# A two-helix minibinder against a ferritin/DPS domain protein

A helix-borne glutamate, with tyrosines nearby, marks this site on a ferritin/DPS protein domain-containing protein from Planctomycetota. The binder is a 63-residue miniprotein. All structures and binding effects here are computed, not measured.

Target: MADQPANELLNRLAGRAYRSLLQYAVECWPWTDASTAAEQQAIEQLAARQQSFVGRLVDLLAERGQTIDLGNFPDNSELHYVSVDYLVQKLIADEQNLVADLESAQGTLHGDPPAARLVSDLLAAEQANIARLKELNAKPVLIT

Starting binder: MKKKLKEFYYDLEQRILRYLNAIAALLMKGADSKELKEVRKELKKDLKKAEKEYEKIIKEEEQ

Modelled complex:
């Protein structure tokens, strides 16, 4: 059915997505004011969708009896000082790196249809997240 | 960066990591949405408290 390399890859992908900058930002958005509320709300919606896919990956691994290790967040301390525009740029870069990881994973998962479907769905969601983040980045001061 | 602000961010990050680890543990065991909601509520409350502390530090350093 599934083999051990596929399960190990799924665990790495679940951890990578759960420890993404998007998940960190939504849990720990340290400062808000009225001028960034729309960006925060948009980011929260994107993160909720991503987290539902992490849950699906974790559930699949749990159904397979696999031990799950989501790892740790990287050091994000320097992002507490930055503008929301800079944070959005960092979010785009982190999401693009996740897309690359998902694309690389697809070859390994061809023999595991439930996993391949989840990864394909997450990849599509990540592409949509990147597009939405780019819209936020394009608009802040120059629309008028 | 001033020494007091660096200590603030270090302590804040350590508190944040404890909350994030608690959330991860709840997600891994399939905890219901009520438990997750309570932990996230406490994190949000601490972050609002920390924002006030941050504003005090920044104001003092401008003096």
């Amino acid at each position: 059915m599934a083999d051990q390399p596929a399960n190990e890859l799924l665990n790495r992908l679940a951890g990578r997505a759960y420890r993404s900058l998007l998940q960190y930002a939504v849990e720990c958005w340290p400062w808000t004011d009225a001028s960034t509320a729309a960006e925060q709300q948009a980011i929260e919606q994107l993160a909720a969708r991503q987290q539902s896919f992490v849950g699906r990956l974790v559930d699949l691994l749990a159904e397979r009896g696999q031990t799950i290790d989501l790892g740790n967040f990287p050091d994000n301390s320097e992002l507490h000082y930055v503008s929301v525009d800079y944070l959005v740029q960092k979010l785009i870069a982190d999401e693009q790196n996740l897309v690359a990881d998902l694309e690389s994973a697809q070859g390994t998962l061809h023999g595991d249809p439930p996993a391949a479907r989840l990864v394909s769905d997450l990849l599509a969601a990540e592409q949509a997240n990147i597009a939405r983040l780019k819209e936020l980045n394009a608009k802040p001061v120059l629309i008028t | 960066m001033k020494k007091k602000l660096k200590e603030f961010y270090y302590d804040l990050e350590q508190r944040i990591l404890r909350y994030l680890n608690a959330i991860a543990a709840l997600l891994m065991k399939g905890a219901d949405s009520k438990e997750l909601k309570e932990v996230r509520k406490e994190l949000k409350k601490d972050l609002k408290k920390a924002e006030k502390e941050y504003e005090k530090i920044i104001k003092e350093e401008e003096q």

Each round edits the template, meaning the best design so far. Residues belong to the binder unless marked as the target's.

## The surface around target E27 and Y18

Q: After L43M and L47P, does the binder bind more or less avidly?

A: Less avidly, the prediction says. These helix 2 leucines rest against target E27 and C28, respectively, and the variant has no reliable placement. Proline lacks the backbone NH that a helix needs, so it is the likelier culprit.

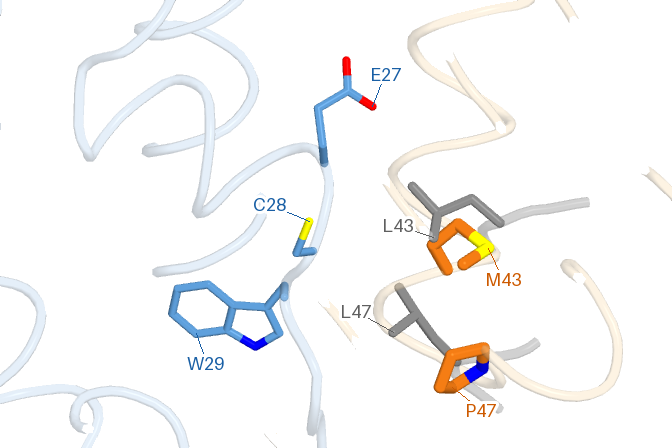
L47P and L43M overlaid on the template's pose near target E27, C28 and W29, with old side chains gray, new ones orange and target residues blue. Only one of the repeated predictions is pictured each time, with dashes for its possible hydrogen bonds; the text goes by what most predictions agree on, which may be fewer bonds.

Q: How should the A24M, L27Q variant be ranked against the template?

A: Far above it in predicted binding. Both helix 1 positions start out against target Y18. M24 keeps that contact and reaches target L70, while Q27 replaces nonpolar contact with a hydrogen bond to the tyrosine. A long, greasy side chain and an amide plausibly suit its ring and hydroxyl together. Both edits enter the template.

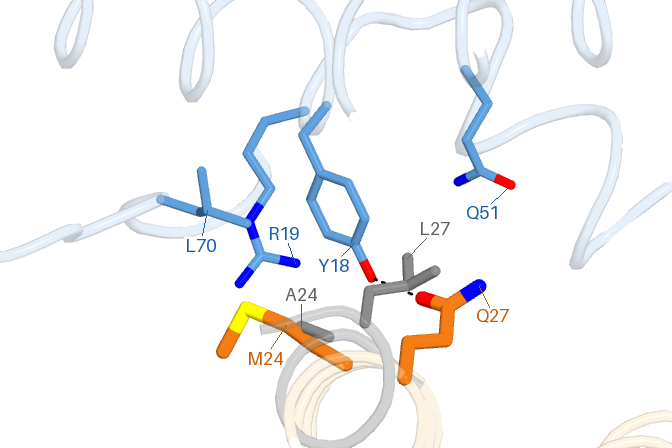
A24M and L27Q with target Y18, R19, Q51 and L70.

Q: Could L43W and E51I cost the binder some of its grip?

A: Yes, the predicted grip loosens greatly. In the template, L43 grazes target E27 and C28, and E51 lies against target Y81 with a backbone hydrogen bond. The variant cannot be placed dependably. Tryptophan may be too bulky, or branched isoleucine may fit helix 2 poorly.

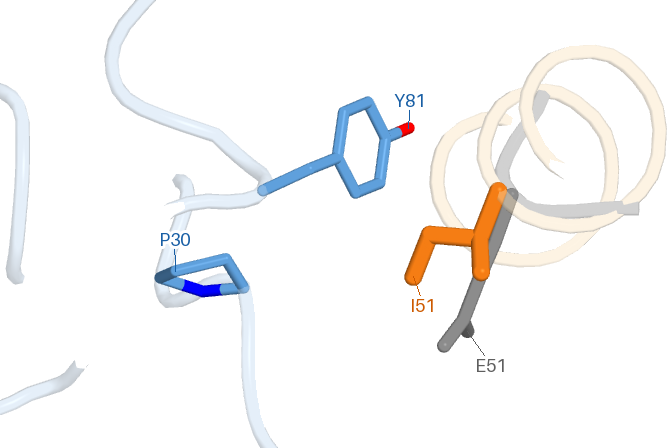
E51I overlaid on the template's pose beside target P30 and Y81.

Q: Do Y9R and L20Y hurt or help binding?

A: They hurt badly in the model. On helix 1, Y9 contacts target S77 and E78, while L20 nestles among target Y24, E27, C28 and F73. No trustworthy pose remains. Tyrosine may overfill the leucine's largely nonpolar niche, though losing the ring at position 9 could also matter.

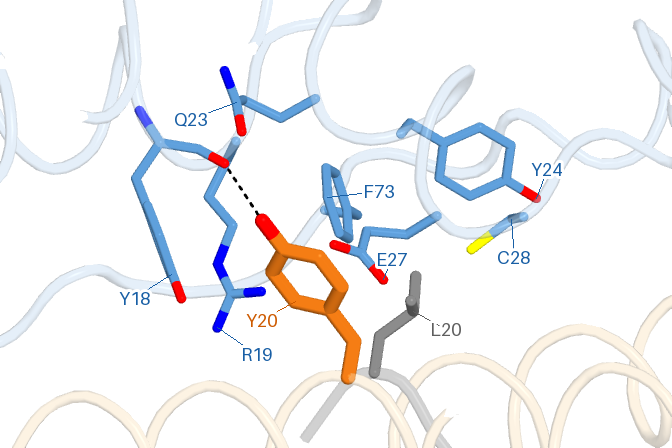
L20Y among target Y18, R19, Y24, E27, C28 and F73.

Q: Is binding preserved in the M24A, L43V variant?

A: No, it is predicted to fall sharply, and the pose becomes uncertain. Alanine cannot span target Y18 and L70 as methionine does. That fits a useful role for M24, but valine, a poorer helix former than the lightly engaged L43, may share the blame.

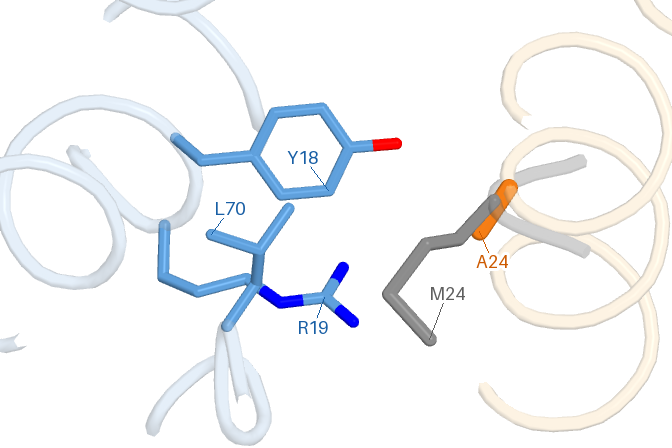
M24A with target Y18, R19 and L70.

## Target Y81, the D75 loop and the flanking helices

Q: Would the K44Y, E51I variant be preferred over the template?

A: No, the template is expected to bind far better. K44 only brushes target V26 and E27, and E51 meets target Y81; the variant finds no convincing placement. E51I has now accompanied two large losses, which casts suspicion on isoleucine without isolating it.

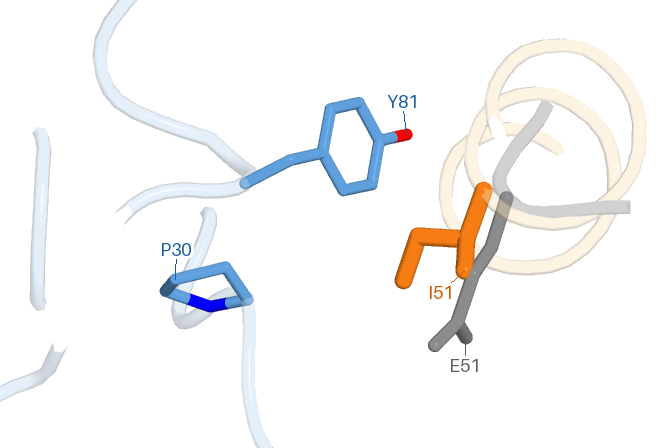
E51I overlaid on the template's pose near target P30 and Y81.

Q: With E13F and Y54K, is binding more or less avid?

A: Less avid, according to the computation. E13, on helix 1, hydrogen-bonds to target Y24 but sits near the like charge of target D75. Phenylalanine gives up both the bond and the charge, lying against target P74, D75 and S77. On helix 2, K54 still meets target Y81, but F8 loses its contact there. The loss of the Y54 ring may outweigh any relief from repulsion.

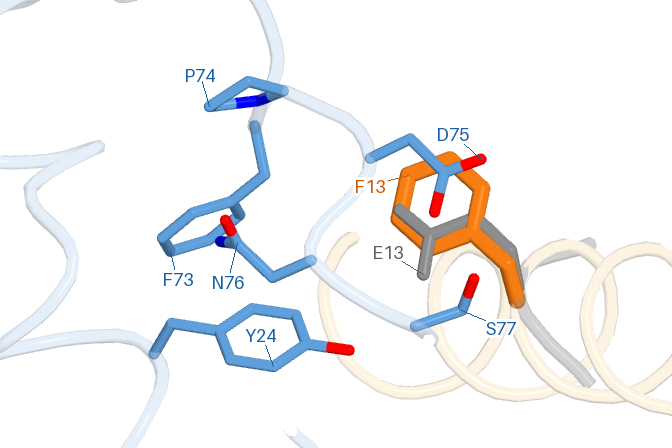
E13F with target Y24, P74, D75 and S77.

Q: Where does the Q27W, R40H variant rank against the template?

A: Below it in predicted binding. W27 spreads across target Y18, Q51, V54, G55 and V58 but forfeits the hydrogen bond to Y18. On helix 2, mostly neutral H40 hydrogen-bonds to target E27, where arginine forms a salt bridge. The added surface, including new contacts from L12 and M28, apparently fails to repay those losses.

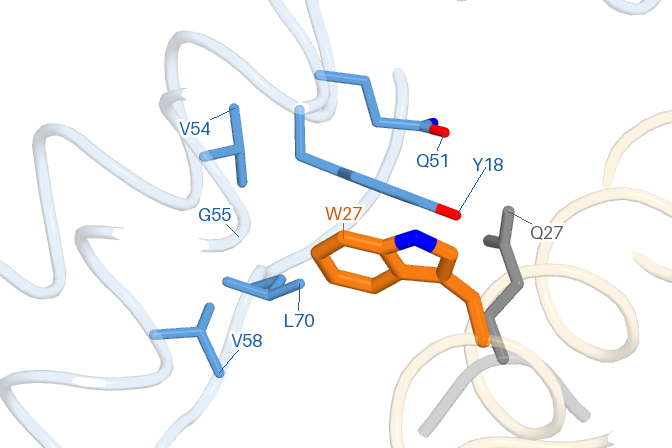
Q27W with target Y18, Q51, V54, G55 and V58.

Q: Could E13N and E51A loosen the binder's grip?

A: No, the modelled grip tightens greatly. N13 loses the hydrogen bond to target Y24 but rests against target D75 without a negative charge. A51 only skims target Y81, and L12 gains contact with target S77. Shedding acids beside this acidic stretch probably helps, as may alanine's liking for helices, though the two edits cannot be credited separately. Both join the template.

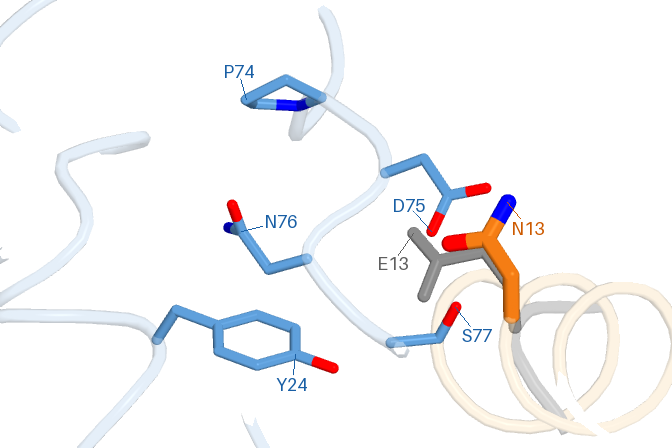
E13N with target Y24, D75 and S77.

Q: Do Q27N and Y54K hurt or help?

A: They hurt predicted binding severely. Asparagine, one carbon shorter than glutamine, loses the bond to target Y18 and makes no lasting target contact. K54 still touches target Y81, without an aromatic face to offer. New contacts from I23, M24 and L47 evidently do not compensate.

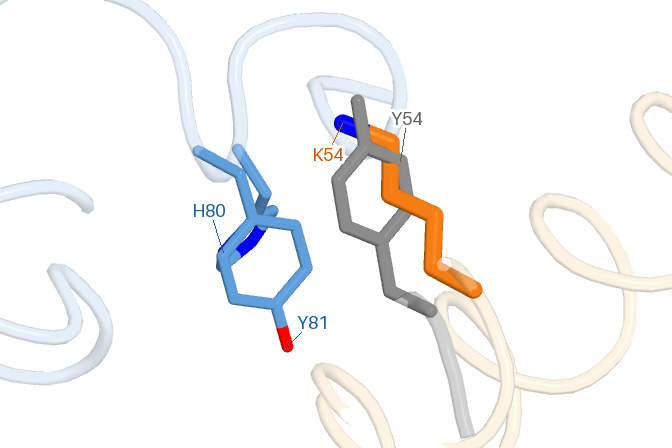
Y54K beside target H80 and Y81.

Q: Does the F8H, S33E variant preserve binding?

A: Yes, predicted binding is essentially unchanged. H8, on helix 1, keeps a ring against target Y81 and adds a hydrogen bond, while L12 and A50 also pick up contacts there. Position 33 stays clear of the target as either residue. The extra contacts bring no evident advantage, so the template stands.

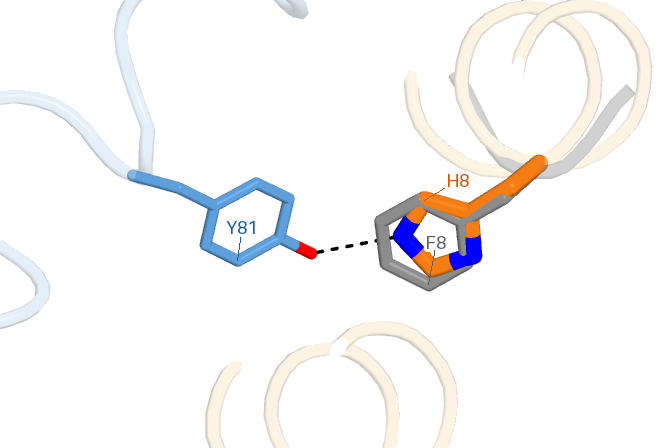
F8H beside target Y81.

Q: Would the Y9R, M24Q variant be preferred for engaging the target?

A: No, the model strongly favors the template. R9 still touches target S77 and E78 but loses tyrosine's contact with target Y81 and its backbone hydrogen bond to target S77, which L12 also leaves. Q24 stays on target Y18 and gains a hydrogen bond to target R19, and L47 and A51 gain contacts with target Y81. Ring and nonpolar contacts seem worth more here than added polarity.

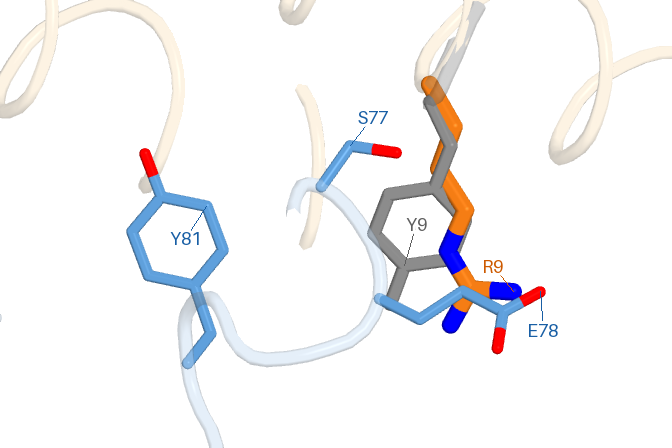
Y9R with target S77, E78 and Y81.

## The stretch around target F73 and its neighbors

Q: After L17V and L36I, does the binder bind more or less avidly?

A: Apparently neither; computed binding is about level. Position 17, on helix 1, grazes target F73 with either side chain, and position 36, on helix 2, makes no persistent target contact. Such peripheral sites plausibly tolerate conservative edits. The template is kept.

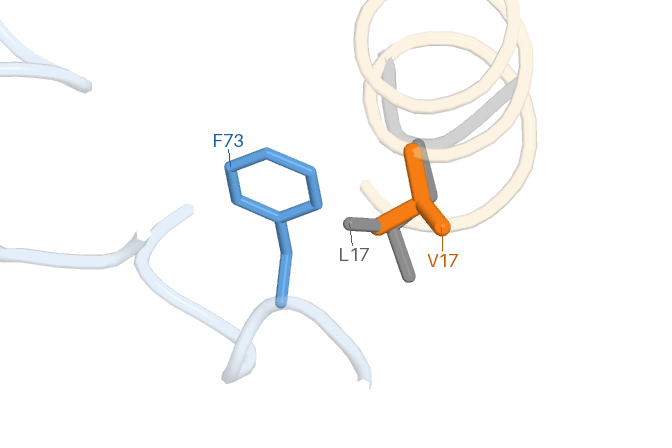
L17V beside target F73.

Q: How does the F8M, R40K variant rank against the template?

A: Far below it in the prediction. F8 meets target Y81 and R40 pairs with target E27, but the variant has no dependable pose. Methionine lacks the ring shared by phenylalanine and histidine. Lysine keeps the charge but lacks arginine's reach and forked head. Either difference could be responsible.

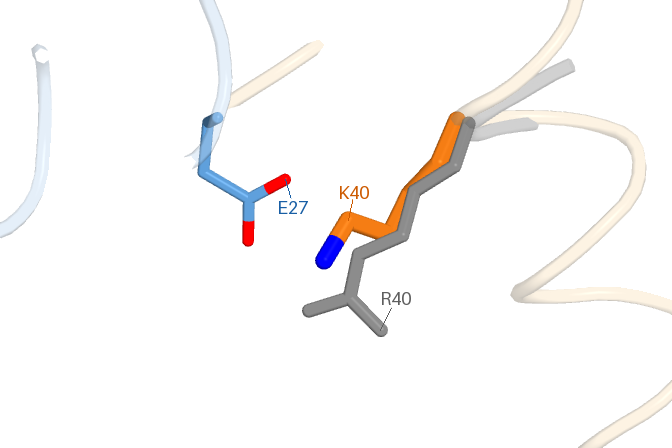
R40K overlaid on the template's pose beside target E27.

Q: Could L12F and L20K cost the binder some grip?

A: Yes, a great deal of its predicted grip. F12 keeps target H80 but loses target S77, as does Y9's backbone hydrogen bond. K20 forms a salt bridge with target E27 and stays against target C28 and F73, yet leaves target Y24. Confining a charge in this niche probably costs more than the bridge returns, and the larger F12 may add strain.

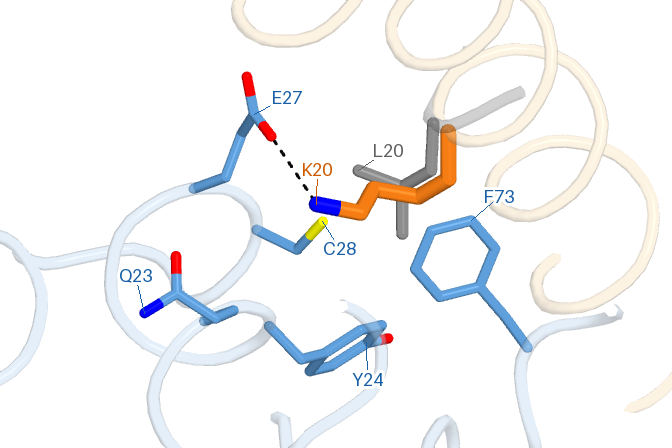
L20K among target Y24, E27, C28 and F73.

Q: Do M28L and Y54L hurt or help binding?

A: They hurt heavily in the model. At position 28 on helix 1, a faint touch on target I68 and L70 becomes firmer contact with L70. L54 still meets target Y81, but F8 loses it. The contacts hardly explain so large a drop, though every variant lacking Y54 fares worse.

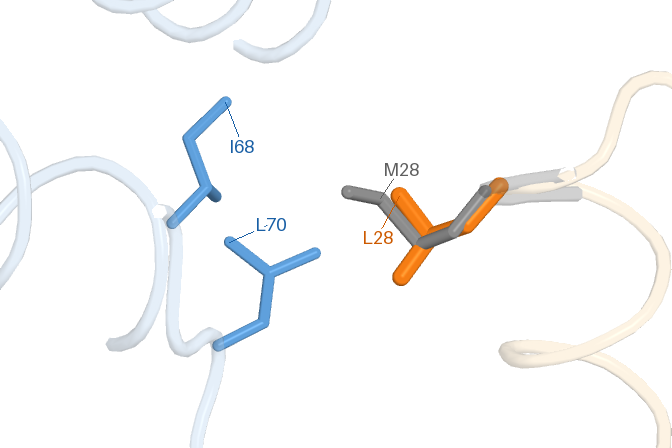
M28L beside target I68 and L70.

## The whole interface

The best design carries E13N, A24M, L27Q and E51A. It is predicted to bind far better than the starting binder, with a confidently modelled interface.

Final binder: MKKKLKEFYYDLNQRILRYLNAIMALQMKGADSKELKEVRKELKKDLKKAAKEYEKIIKEEEQ

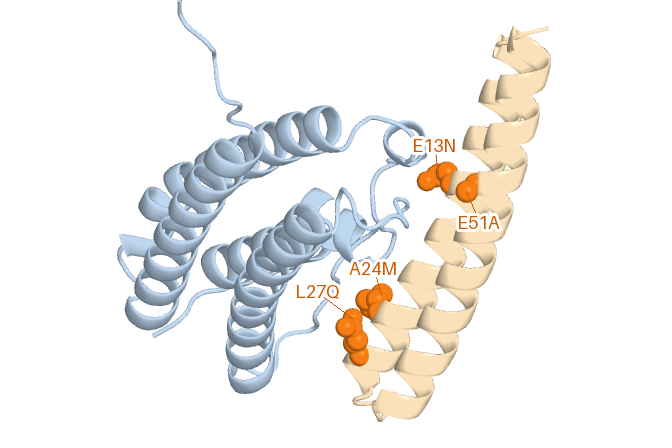
The final complex, with the target pale blue, the binder pale orange and side chains that differ from the start as orange spheres.

Because edits come in pairs, each preference is an inference. At the center, the predictions favor mid-sized nonpolar side chains: L20 among target Y24, E27, C28 and F73, I16 against target Y24 and H80, and L47 against target C28. Arginine at 40 suits target E27. Target Y18 appears to want methionine at 24 and an amide with glutamine's reach at 27, while N21, never edited, hydrogen-bonds to target R19.

Around target Y81, the predictions favor rings at 8, 9 and 54, with small alanine at 51. L12 covers target S77 and H80, and neutral asparagine at 13 suits target D75. They disfavor a like charge beside that aspartate, proline within helix 2, isoleucine at 51, replacements for L43, and extra bulk or charge at 20, even when the edit offers a new salt bridge.